Interviewer: An aromatic ring stands out at this site on acylphosphatase from Actinomycetota. What is it?

Designer: A phenylalanine in a target loop, which the starting 82-residue minibinder surrounds with side chains from two helices. Every structure and binding effect discussed here is computed, not measured.

Interviewer: The target sequence is: MSDERARRLTVHGRVQGVFFRASTRDQAERHGVRGWVANRPDGSVEAWLEGEAGAVAEVERWIRDGGPPDAAVDDVAGEDVDPAGHTRFEMRRG

The starting binder is: METREEKYERLRRDLEIYQRAFKNYTAWAKRTYAELMEAIENGEDPEVVEAIATEYELVLESLGELERIIKVLKRLIAEVLA

What does Y18F do on the binder's first helix?

Designer: Y18 rests against that phenylalanine, target F19, and against P69. Predicted affinity decreases sharply, and the mutant has no reliable bound model. Only a hydroxyl is removed, and the starting contacts don't explain why it matters.

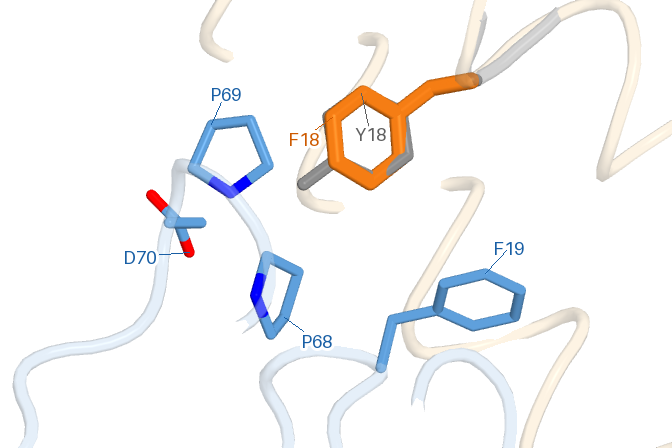
Y18F near target F19, P68, P69 and D70, with the old side chain gray, the new one orange and target residues blue. Dashes in these pictures mark polar contacts in a single prediction; a bond that most other predictions lack is treated as absent in the text.

Interviewer: And Y18W?

Designer: Tryptophan replaces the same tyrosine against target F19 and P69. The predicted loss is large, with no dependable placement. Since both aromatic replacements fare badly, the position may need tyrosine's particular shape and polarity.

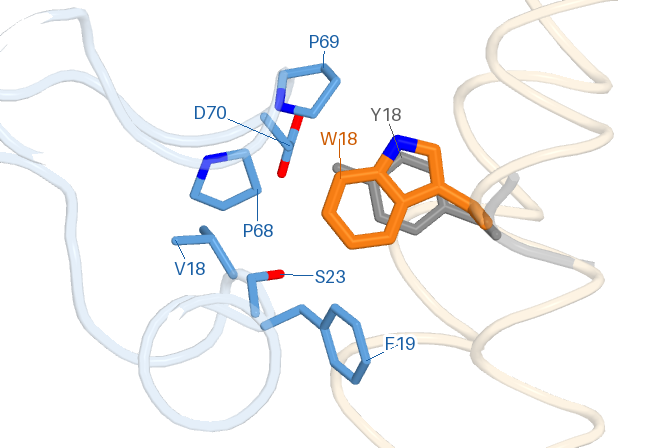
Y18W beside target V18, F19, P68, P69 and D70.

Interviewer: What about E57Q, on the second helix?

Designer: Binder E57 forms a salt bridge with target R93. The substitution is predicted to be very damaging, and the complex becomes uncertain. Glutamine is similar in size but neutral, so the missing charge is the likely cause.

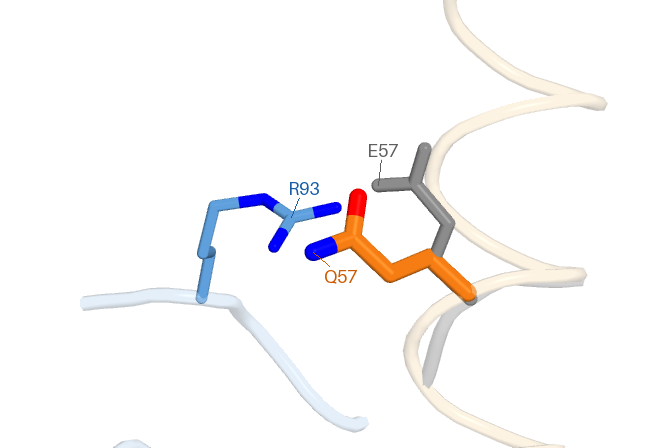
E57Q with target R93.

Interviewer: How does S62T fare?

Designer: Binder S62 lies against target F19. Predicted affinity decreases steeply, leaving no trustworthy pose. Threonine's extra methyl may crowd the ring.

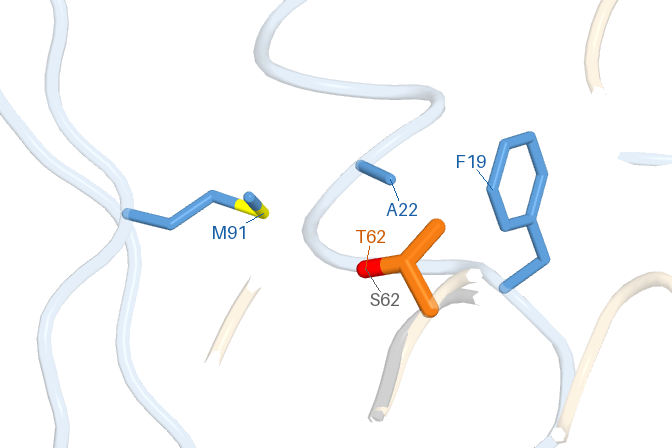
S62T among target F19, A22 and M91.

Interviewer: And S62D?

Designer: Aspartate takes over the serine's place beside target F19. This brings a large predicted loss and no settled binding mode. Burying a charge against a ring is costly, and both replacements are bigger than serine, which suggests space is tight.

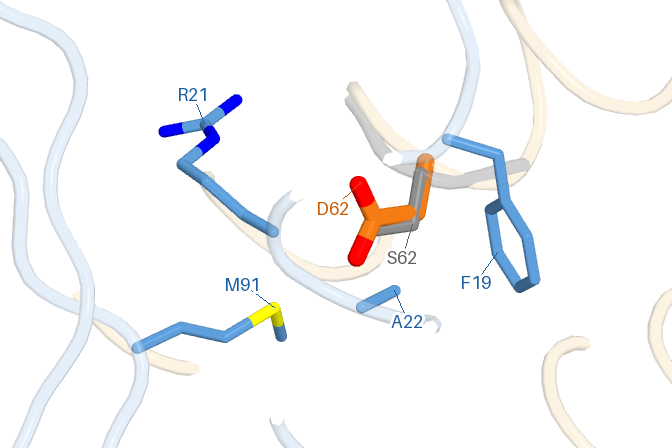
S62D near target F19, R21, A22 and M91.

Interviewer: What happens with I69K?

Designer: Binder I69 touches target V18 and D70. The substitution is predicted to be highly damaging, with no credible complex. Lysine could in principle pair with D70, but it probably gives up nonpolar packing on V18.

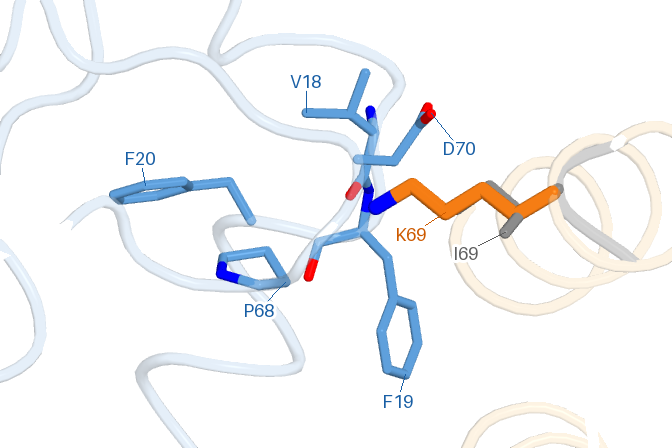
I69K near target V18, F19 and D70.

Interviewer: What does Y25G do?

Designer: Binder Y25 contacts target F19 and A22 and hydrogen-bonds to D26. Predicted affinity decreases greatly, and the binder cannot be placed with confidence. Glycine presumably removes those contacts while offering nothing in exchange.

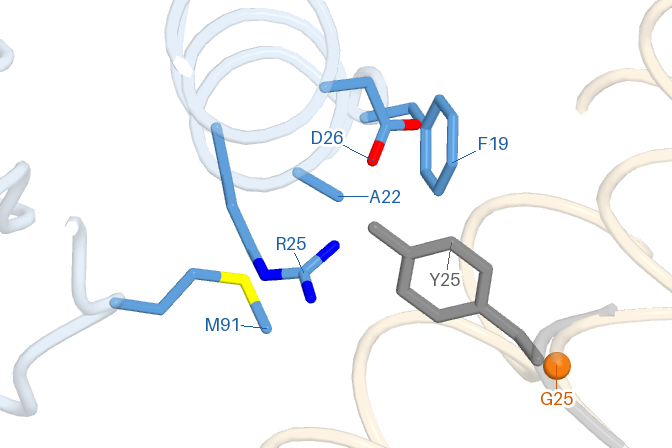
Y25G with target F19, A22, R25 and D26.

Interviewer: And E65T?

Designer: Binder E65 lies along target G17 and F19, hydrogen-bonds to the F19 backbone and forms a salt bridge with R21. The predicted loss is severe, and no clear pose emerges. Threonine likely lacks the reach and charge to serve both backbone and arginine.

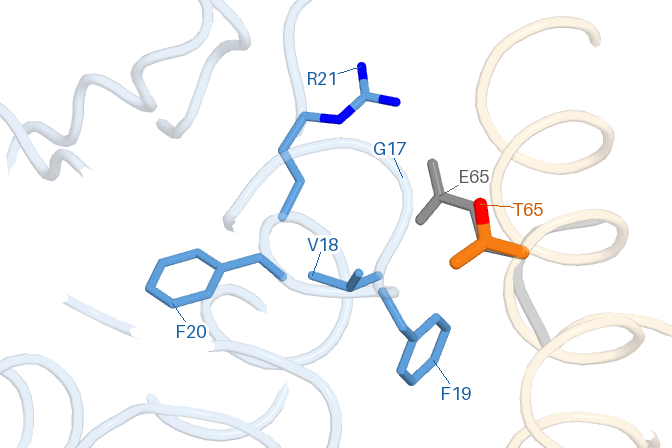
E65T beside target G17, V18, F19, F20 and R21.

Interviewer: What about A21G?

Designer: Binder A21 sets its methyl against target F19. Predicted affinity decreases sharply, without a reliable bound structure. With these neighbors, the methyl may be needed to seat the ring or steady the helix.

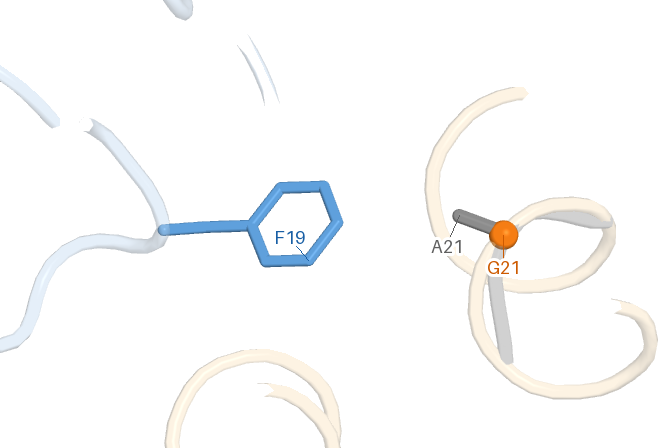
A21G with target F19.

Interviewer: How does L66I fare?

Designer: Binder L66 also touches target F19. The swap is predicted to be very damaging, and the docking is uncertain. Isoleucine is about as hydrophobic but branches nearer the backbone, so shape seems to matter. With none of these substitutions kept, the starting sequence is still the working design.

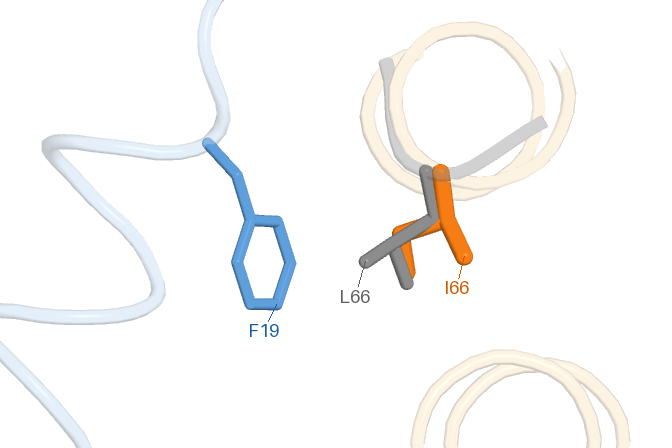
L66I with target F19.

Interviewer: What happens with W28R?

Designer: Binder W28 leans on target R25 and M91. Predicted affinity increases, and this mutant becomes the working design. R28 leaves M91, still lies against R25 and forms a salt bridge with target E29. Elsewhere, binder E55 pairs with target R25, and binder Y18 reaches target D70. The new charge pairs plausibly outweigh having two arginines close together.

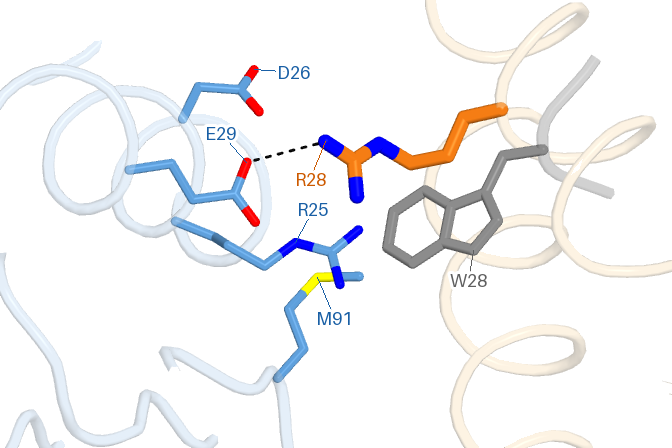
W28R among target R25, D26, E29 and M91.

Interviewer: And E57F, on that background?

Designer: Binder E57 still pairs with target R93. The result is a predicted loss, so the glutamate stays. F57 only grazes R93, although binder L58 now contacts that arginine. As with glutamine, losing the negative charge probably accounts for it.

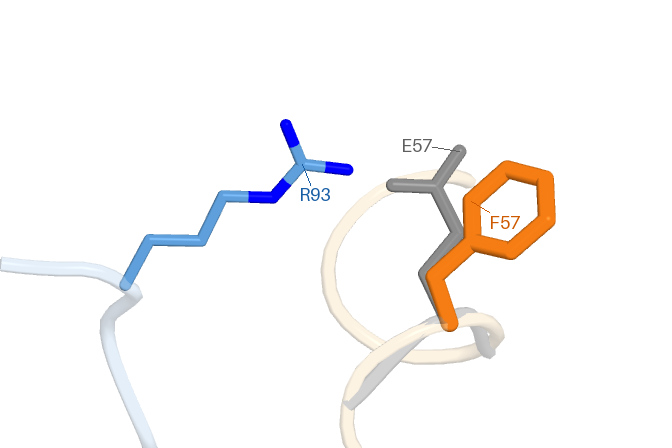
E57F with target R93.

Interviewer: What about E55V together with L66E?

Designer: Binder E55 has its salt bridge to target R25, and binder L66 sits against target F19. Together they give a large predicted loss and no convincing complex, so neither is kept. Removing a charge pair or putting a carboxylate by the ring could each hurt, and this mutant cannot separate them.

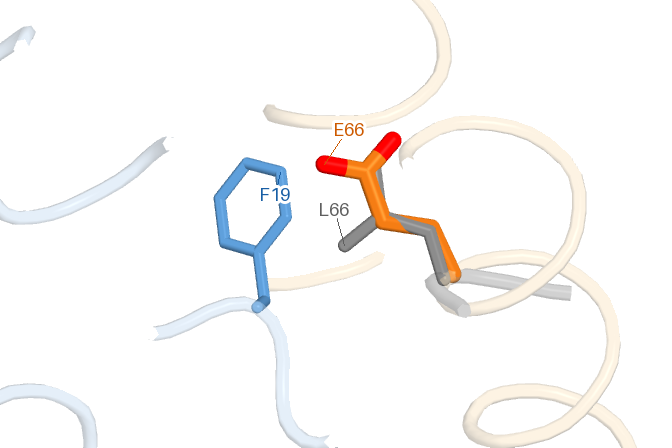
L66E with target F19.

Interviewer: And L66W alone?

Designer: Tryptophan replaces the leucine against target F19. Predicted affinity decreases steeply, with no dependable pose, and leucine stays. The indole may be too bulky, which fits the idea that this spot needs leucine's shape.

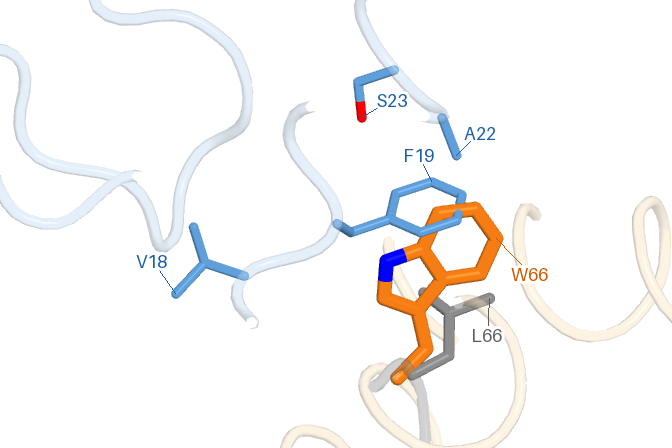
L66W near target V18, F19, A22 and S23.

Interviewer: What does A21G do together with Y25E?

Designer: Binder A21 touches target F19, while binder Y25 contacts target F19, A22 and D26, with hydrogen bonds to D26 and the A22 backbone. The pair is predicted to be advantageous, and both enter the working design.

G21 makes only marginal contact with F19. Binder E25 forms a salt bridge with target R25, though it sits near the like charge of D26. Binder E55 loses its link to R25, binder E61 gains one to target R93, and binder Y18 reaches target P68. The new salt bridges may compensate for the lost packing. Still, neither substitution can take the credit: Y25E is not tested alone, and the predicted loss for A21G alone comes from a background without R28.

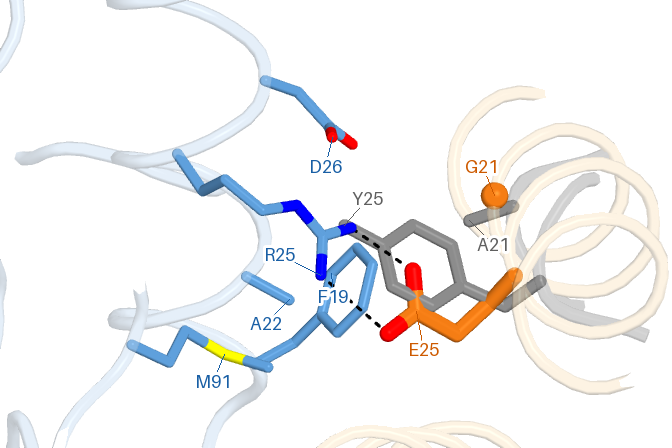
A21G and Y25E with target F19, A22, R25, D26 and M91.

Interviewer: How does I17W fare?

Designer: Binder I17 touches target P69. There is a predicted gain, and the working design takes up the substitution. W17 spans target F19, P68 and P69. Aromatic faces pack well against prolines and other rings, so the broader contact is the likely reason.

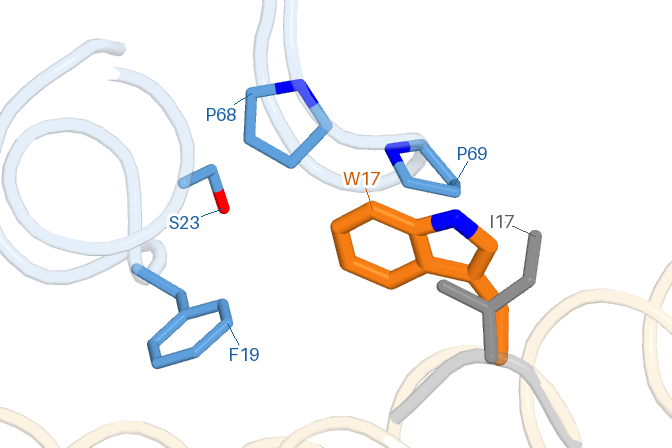
I17W among target F19, S23, P68 and P69.

Interviewer: Which design is best overall?

Designer: The one carrying I17W, A21G, Y25E and W28R. Its predicted affinity increases greatly over the start, and its interface is modelled with confidence.

Its sequence is: METREEKYERLRRDLEWYQRGFKNETARAKRTYAELMEAIENGEDPEVVEAIATEYELVLESLGELERIIKVLKRLIAEVLA

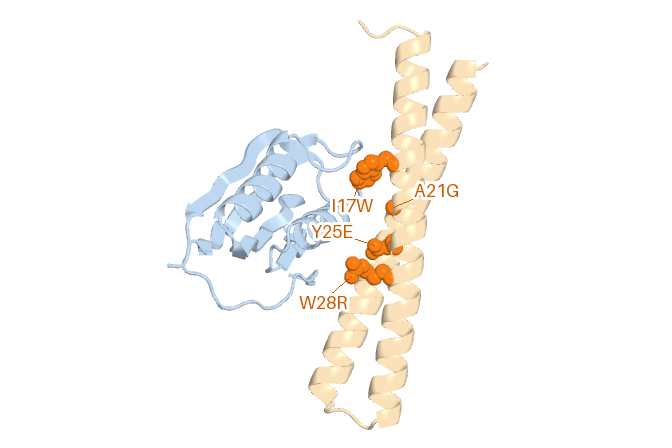
The whole final complex, with the target pale blue, the binder pale orange and side chains that differ from the start as orange spheres.

Interviewer: So what does this target want from a binder?

Designer: The predictions favor a close fit around target F19, supplied by binder W17, Y18, S62 and L66. Position 17 suits a broad aromatic that also covers target P68 and P69. Position 18 favors tyrosine, which in the final model hydrogen-bonds to the backbone of target D70. Position 62 favors small, neutral serine, position 66 leucine, and position 69 a nonpolar side chain against target V18.

Around that center, they favor acids facing the target's arginines: binder E65 and E61 for R21, E57 and E61 for R93, E25 for R25, and E55 for R88. E65 also holds the F19 backbone, while binder R28 answers target E29 and binder L58 covers target M91, R92 and R93.

The models argue against neutralizing binder E57 or E65, putting lysine at 69, or reshaping 18, 62 or 66, even conservatively. Glycine at 25 is disfavored too, and glycine at 21 is supported only alongside binder E25 and R28.